The target was YvoA, an HTH-type transcriptional repressor from Actinomycetes. Its binding site combined an exposed strand edge, a sheet surface with both hydrophobic and polar side chains, and the neighbouring helices and loops.

Target sequence: MSADATPDRPVRFPERGSGPSPLWAQTAELIQDEIQRRGLTAGARLPPERELGERLDISRVTLRKALAHLVDQGLVTASHGRGWFVAAPVAPREWPNDLESFTATARRKHMTPSSLVLHQDLRPATLDDADRLDVPAGAPLLRLERVRLLDDVRIAVDRTLLVATLAPGLDAVDFAKASLFEELHARGVELDRSETTIEARGADRTLADHLAIEPGSPVLALDQTIYARDQRPVLLSTVEYSGDRYRLRTTLQPR

Starting minibinder, 90 residues: GKTFTLTVTVDMEVRAGDGRSIRVRVTATLPIDSDGDDEAAVRLLLRLAGPVAWLLALDMYIRFAEALGAPASDLERDASAEIEIKARDN

Folding the sequences together gives this model.
């Protein structure tokens, strides 16, 4: 039985588009599409930077920006001195469908949260914010907006407004390194409960960019008011979780 | 028609190895209109109760684990949930 041999051919990238997006972004898309099209697995080595730059007809600066973007997306990894490699494909995480399963799974899995700060400043409360937080309109609020990551995967964007007078000096804290809830605890603000509304939305362009998903992708929005032990409202939080990055499923088993 | 509202209350504590802990109760609601099929609406909400409790626990864990600043392997988690479905005429 003779095997059909496919001629050995170099990796081909599609022609670059001429749209309005930056060249590095177009380059990143081309590399990502080729990884998917070829079915490259984790650990597969990409061509060296010089070869990629020549084949794509782009500068090294542009290529490195594209590759850095793919590293940030979890699609490519850099090995110091060894080049660029395909990371494990980013797939939606499947989570257990009940609370007891969460406790057991979390104990055995490494679920490491982290965040990237998008905005940190003080702003006056709008009328709606003031009503929800039971403060005067114009009261100072700390605005803290972050991308939430779990095991280095971008899963949500968190937009928080905190009553700044409850925690003096928080506006000067470096929240790239510090935890908001730890800083609140250190200042005697004991959080007690949250009232949450959940709704499904389509991701707007800004959210989609932060999460690296398509605009209109499904998100679950948690709109929260968080209260201290004395039942004073402390903060408002809207967290939008990507449905493409985390799926909830129910498994029914017949008896 | 009727509106059925699922209410999930999750009480969760996350504790670090150094004795620091955070405990919070989260109550979330999810209303749906039955559109004339009350039994289907209730069945849908019952099937969603577990996944909703899971999402609330995940959200609380992310906030508390970050707040405690400890590696995930050093964090202890204990949580419970209560579930309620109520109907309201439109």
């Amino acid at each position: 039985m003779s095997a059909d041999a496919t001629p050995d051919r170099p990796v081909r990238f599609p022609e670059r588009g001429s749209g309005p997006s930056p060249l590095w972004a177009q380059t990143a898309e081309l590399i990502q599409d080729e990884i998917q099209r070829r079915g490259l697995t984790a650990g597969a080595r990409l061509p060296p930077e010089r070869e990629l730059g020549e084949r794509l007809d782009i500068s090294r600066v542009t290529l490195r920006k594209a590759l850095a973007h793919l590293v940030d997306q979890g699609l490519v990894t850099a090995s110091h001195g060894r080049g660029w490699f395909v990371a494990a494909p980013v797939a939606p995480r499947e989570w257990p469908n009940d609370l007891e399963s969460f406790t057991a799974t979390a104990r055995r899995k490494h679920m490491t949260p982290s965040s990237l700060v998008l905005h940190q400043d003080l702003r006056p409360a709008t009328l709606d914010d003031a009503d929800r937080l039971d403060v005067p309109a114009g009261a100072p609020l700390l605005r803290l907006e972050r991308v939430r990551l779990l095991d280095d995967v971008r899963i949500a964007v968190d937009r928080t407004l905190l009553v700044a007078t409850l925690a003096p000096g928080l506006d000067a804290v470096d929240f790239a390194k510090a935890s908001l809830f730890e800083e609140l605890h250190a200042r005697g603000v004991e959080l007690d409960r949250s009232e949450t509304t959940i709704e499904a939305r389509g991701a707007d362009r800004t959210l989609a960019d932060h999460l690296a998903i398509e605009p209109g992708s499904p998100v679950l929005a948690l709109d929260q008011t968080i209260y201290a032990r004395d039942q004073r409202p402390v903060l408002l939080s809207t967290v939008e979780y990507s449905g493409d990055r985390y799926r909830l499923r129910t498994t029914l088993q017949p008896r | 028609g009727k509106t059925f509202t699922l209410t999930v209350t999750v009480d969760m504590e996350v504790r670090a190895g150094d004795g620091r802990s955070i405990r919070v109760r989260v109550t979330a609601t999810l209303p749906i209109d039955s559109d004339g099929d009350d039994e289907a609406a209730v069945r849908l909400l019952l099937r969603l109760a577990g996944p909703v409790a899971w999402l609330l626990a995940l959200d609380m864990y992310i906030r508390f684990a970050e707040a405690l600043g400890a590696p995930a392997s050093d964090l202890e988690r204990d949580a419970s949930a209560e579930i309620e479905i109520k109907a309201r005429d439109n």

In the starting model, the binder's second strand paired with the target's backbone at D192, S194 and T196, while its helix lay across the site, touching target residues including F102, F181 and Y241. Each design below was compared with the best one up to that point, called the template, and all replacements were in the binder. The structures and binding effects are model predictions, and experiments might show something different.

## Design 1: R25E/W54H/A67S

The combination R25E/W54H/A67S was inferior by the score. In the template, binder R25 paired with the target strand through its backbone, while on the helix W54 rested against target F102 and L248, and A67 against F181 and E182. The variant could not be placed reliably on the target, so the contacts did not reveal which replacement was responsible.

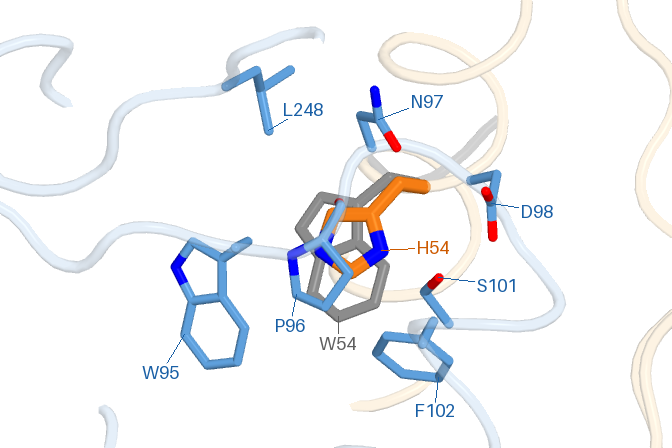
W54H overlaid on the template's pose near target W95, F102 and L248, with the old side chain gray, the new one orange and target residues blue. Dashes in these pictures mark polar contacts in a single prediction; the text counts only contacts that most of the models share.

## Design 2: D59F/A79I

D59F/A79I was disfavored by the calculation. Binder D59, on the helix, had formed hydrogen bonds with target Q224 and Y241, and A79, on the third strand, had touched target L99. Phenylalanine cannot make those bonds, which offered a plausible explanation, although the second replacement and the lack of a dependable pose left it uncertain.

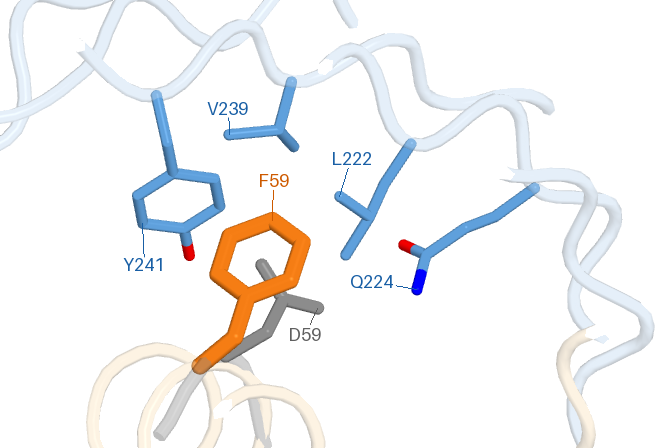
D59F overlaid on the template's pose, beside target L222, Q224, V239 and Y241.

## Design 3: A57V

With A57V alone, the binder was predicted to bind more weakly. This helix alanine had sat against target F102. No trustworthy pose emerged for the variant, but valine is bulkier and less suited to a helix, so it may have crowded the ring or strained the binder.

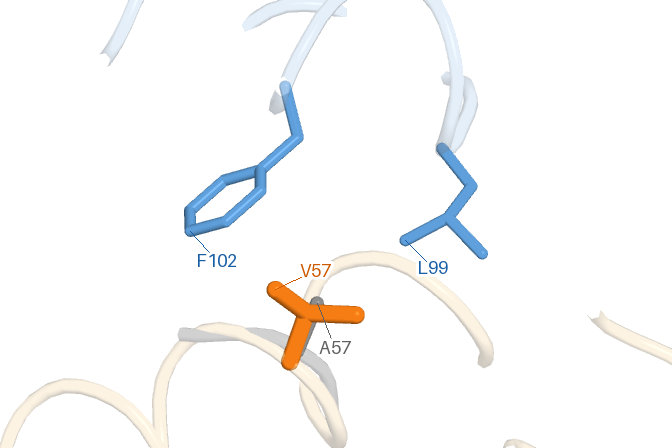
A57V overlaid on the template's pose, next to target L99 and F102.

## Design 4: V24F

V24F, on the second strand, was predicted to bind far more tightly. Valine had leaned on target R193, whereas phenylalanine also reached F181, L191, D192, S194 and I226. The ring apparently filled a largely hydrophobic recess beyond the reach of valine, outweighing small losses elsewhere, such as the hydrogen bond from binder R63 to target Q224. This design became the template.

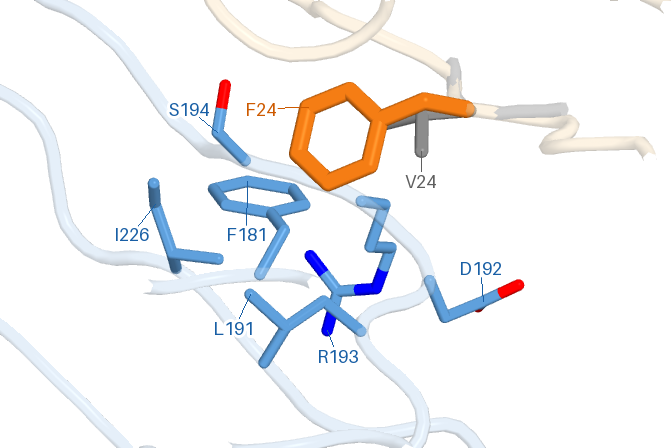
V24F among target F181, L191, R193 and I226, with the old binder overlaid on the new pose.

## Design 5: T27S/W54T/I62L

The modelled interface deteriorated sharply with T27S/W54T/I62L, and the template stayed as it was. Binder S27 preserved the strand pairing, and helix position 62 traded target R148 for L150 and Y241. The most conspicuous change was at 54, where tryptophan had covered target S101, F102, T105, Y246 and Q253, but threonine only grazed W95. Losing that broad surface was a likely cause, though it was not tested alone.

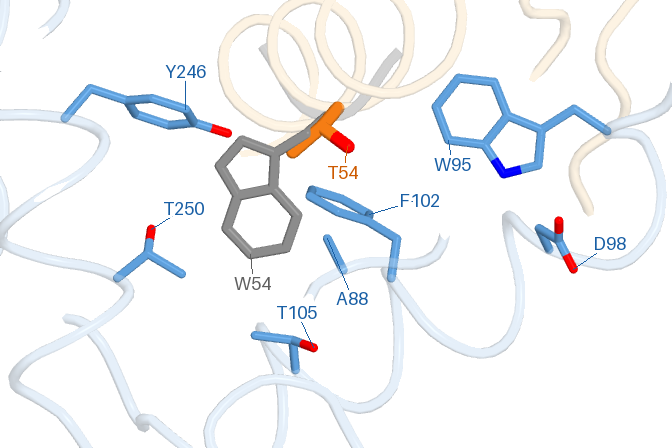
W54T with surrounding target residues including W95, F102, T105 and Y246.

## Design 6: F64L/R77V

F64L/R77V was superior by the score, and both replacements were carried forward. On the helix, leucine retained phenylalanine's contact with target F181. On the third strand, valine, like arginine before it, merely brushed the target helix around A106 and R107. Elsewhere, binder W54 gained contact with target P96, and binder L58 with target Y246. The helix may have settled differently, but the local contacts did not clearly explain the gain.

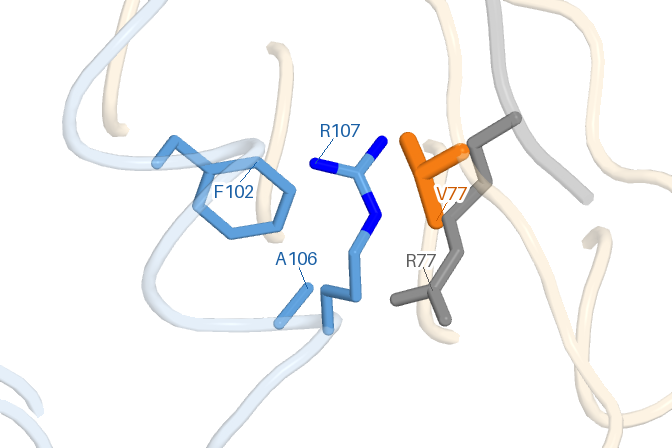
R77V near target F102, A106 and R107.

## Design 7: V26M

V26M left predicted binding essentially unchanged and was not kept. Both side chains at this second-strand position lay against target S194. The longer methionine found no additional partner, suggesting that extra hydrophobic length had little to offer here.

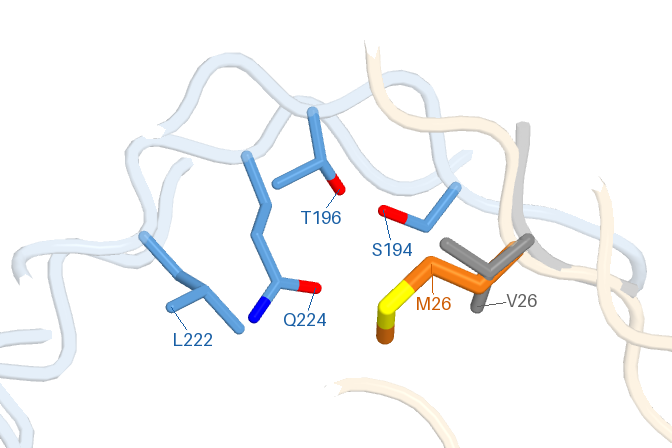
V26M near target S194, T196, L222 and Q224, with the old binder overlaid on the new pose.

## Design 8: W54L/R63N/S73T

The calculation rated W54L/R63N/S73T about level with the template, which was retained. Binder L54 still touched target F102 and spread along W95, N97, D98 and L99. At helix position 63, asparagine gave up arginine's salt bridge to target D158, but turned a like-charge approach to R148 into a hydrogen bond. Loop position 73 stayed against target H110. Gains and losses may have cancelled out.

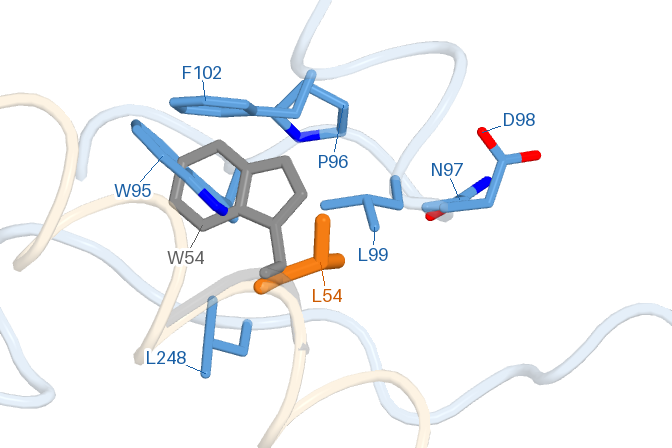
W54L beside target W95, N97, D98, L99 and F102.

## Design 9: V26E/L46E/L56V

With V26E/L46E/L56V the modelled interface improved, and all three replacements entered the template. Binder E26 kept the contact with target S194 and added hydrogen bonds to T196 and Q224, while binder R63 regained its own bond to Q224. On the helix, position 46 had no lasting target contact before or after, and 56 remained marginal. Glutamate's match to its polar neighbours was the most visible explanation, although its effect was not separated from the others.

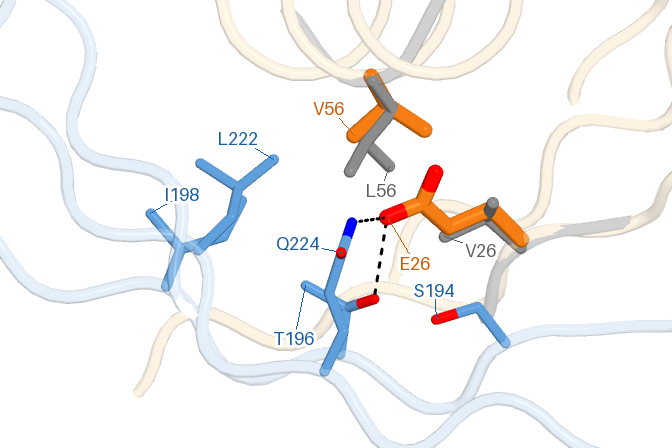
V26E and L56V with target S194, T196, I198, L222 and Q224.

## Design 10: E26Q/W54H/A72P

E26Q/W54H/A72P was neither favored nor disfavored by the calculation, so the template stood. Binder Q26 maintained the hydrogen bonds to target T196 and Q224, hinting that these mattered more than a negative charge. H54 let go of target W95 and D98 but held F102 and Y246 and added L248. In the binder loop, P72 touched target M111 as well as H110 and T112, while neighbouring S73 lost H110.

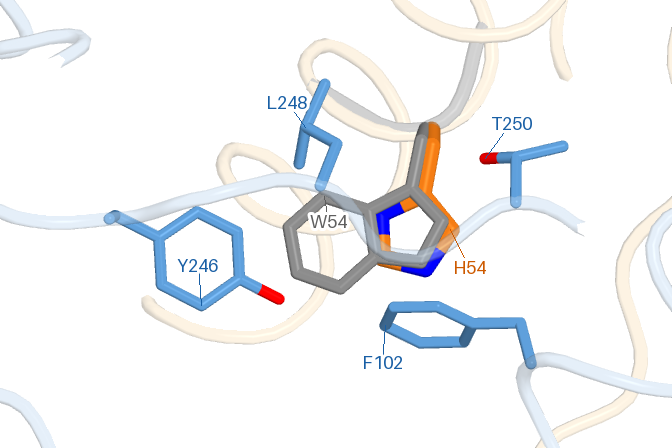
W54H near target F102, Y246 and L248, with the old binder overlaid on the new pose.

## Design 11: E26Y/L30F

The second-strand pair E26Y/L30F was predicted to bind more weakly and was set aside. Tyrosine kept the hydrogen bond to target Q224 but not the one to T196, and binder R63 also lost its bond to Q224. Binder F30 added target L220 to the existing contact with I198. The extra aromatic packing may not have made up for a disturbed polar network.

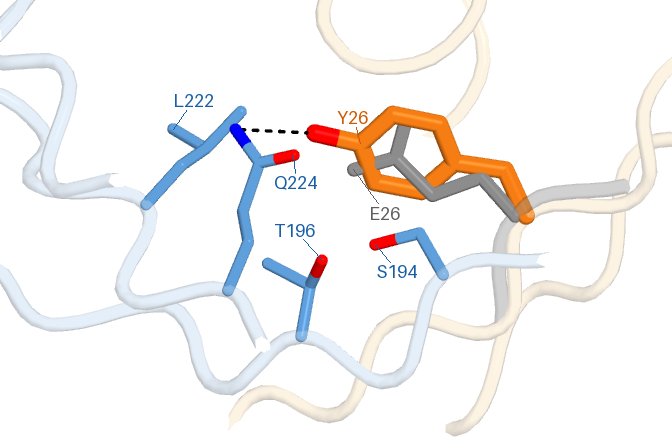
E26Y beside target S194, T196, L222 and Q224.

## Design 12: L55Y/A81S

By the score, L55Y/A81S was comparable to the template, and it was not adopted. On the helix, binder L55 had nestled among target L220, L222, Y241, Y246 and L248. Tyrosine retained L220 and Y241, reached W95 and formed a hydrogen bond to the backbone of S242, in what looked like an even trade. Third-strand position 81 only skimmed target L99 in either form.

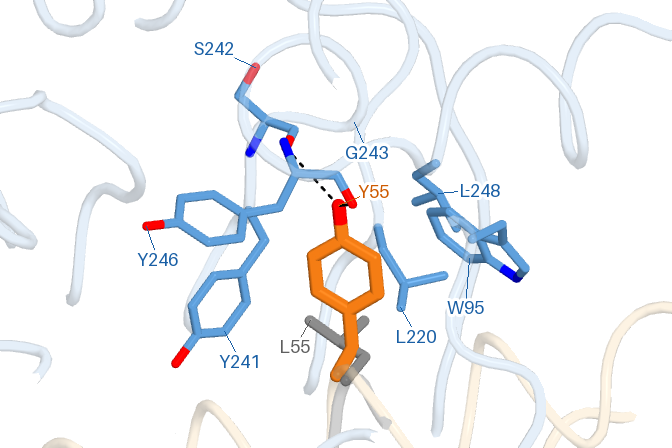
L55Y among target residues including W95, L220, Y241 and S242.

## Design 13: W54H/D59H

W54H/D59H proved inferior by the score, leaving the template in place. Binder H54 kept target F102 and picked up L99 and a hydrogen bond to S101, but lost W95, D98 and Y246. H59 still bonded to target Q224 and Y241 and also pressed against V239. Since histidine at 54 had been tolerated in design 10, the greater bulk or lost charge at 59 was a reasonable suspect. However, H54 sat differently here and could have contributed too.

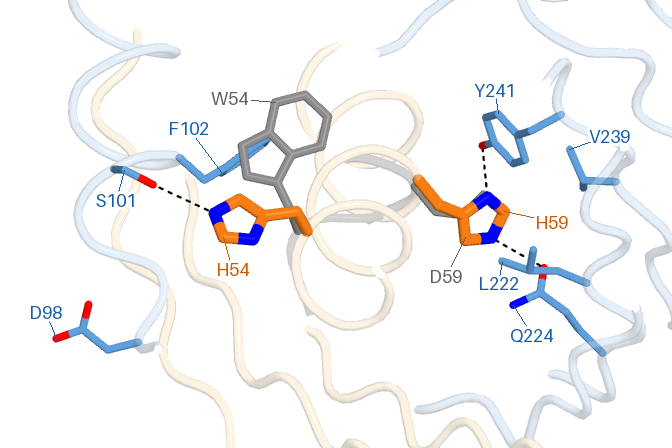
W54H and D59H with target S101, F102, Q224, V239 and Y241.

## Design 14: F24W/E26P

The calculation strongly disfavored F24W/E26P. Binder W24 no longer touched target L191 or S194, and P26 lacked glutamate's hydrogen bonds to T196 and Q224. The strand pairing also came partly undone, as binder R25 lost its backbone bonds to target D192 and S194, and binder T27 its bond to S194. Proline has no amide hydrogen and fits poorly in a strand, so it probably drove this disruption, though the larger ring at 24 may have added to it.

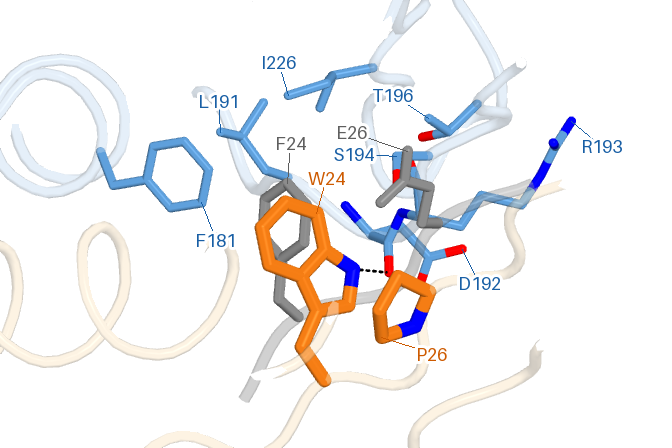
F24W and E26P near target F181, L191, D192, S194 and T196.

## The overall picture

The best design was design 9, which carried V24F/V26E/L46E/L56V/F64L/R77V relative to the start. It was predicted to bind far more tightly than the starting binder, and its interface was modelled with confidence.

Final sequence: GKTFTLTVTVDMEVRAGDGRSIRFRETATLPIDSDGDDEAAVRLLERLAGPVAWLVALDMYIRLAEALGAPASDLEVDASAEIEIKARDN

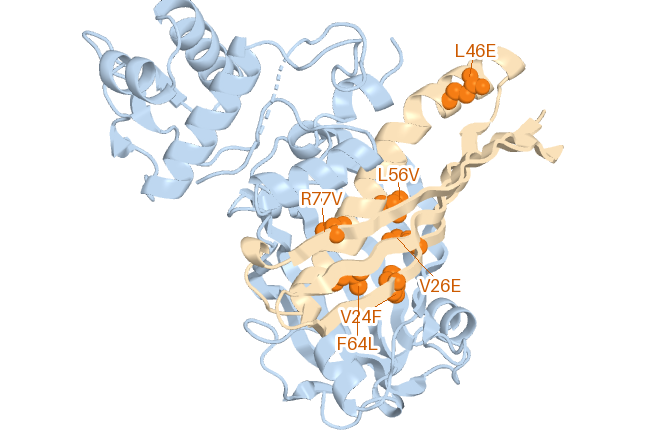
The final complex, with the target pale blue, the binder pale orange and side chains that differ from the start as orange spheres.

The predictions favored a binder that paired its backbone at positions 25, 27 and 29 with the target strand from D192 to I198. On that binder strand, phenylalanine at 24, reaching toward target F181, L191 and I226, gave the only gain traced to a single replacement. Position 26 appeared best served by glutamate or glutamine, each able to bond to both target T196 and Q224.

On the binder helix, the calculations favored a small alanine at 57 and a substantial side chain at 54, both against target F102. Tryptophan filled the latter role, with leucine or histidine tolerated in some combinations. Leucines at 55, 58 and 64 supplied hydrophobic contact, and aspartate at 59 suited target Q224 and Y241. Binder E66 formed salt bridges with target R146 and R148 but was never varied, while the salt bridge from binder R63 seemed replaceable.

The predictions argued against valine at 57 and, on the evidence of combined replacements only, against threonine at 54, phenylalanine or histidine at 59, and tyrosine or especially proline at 26, within the paired strand.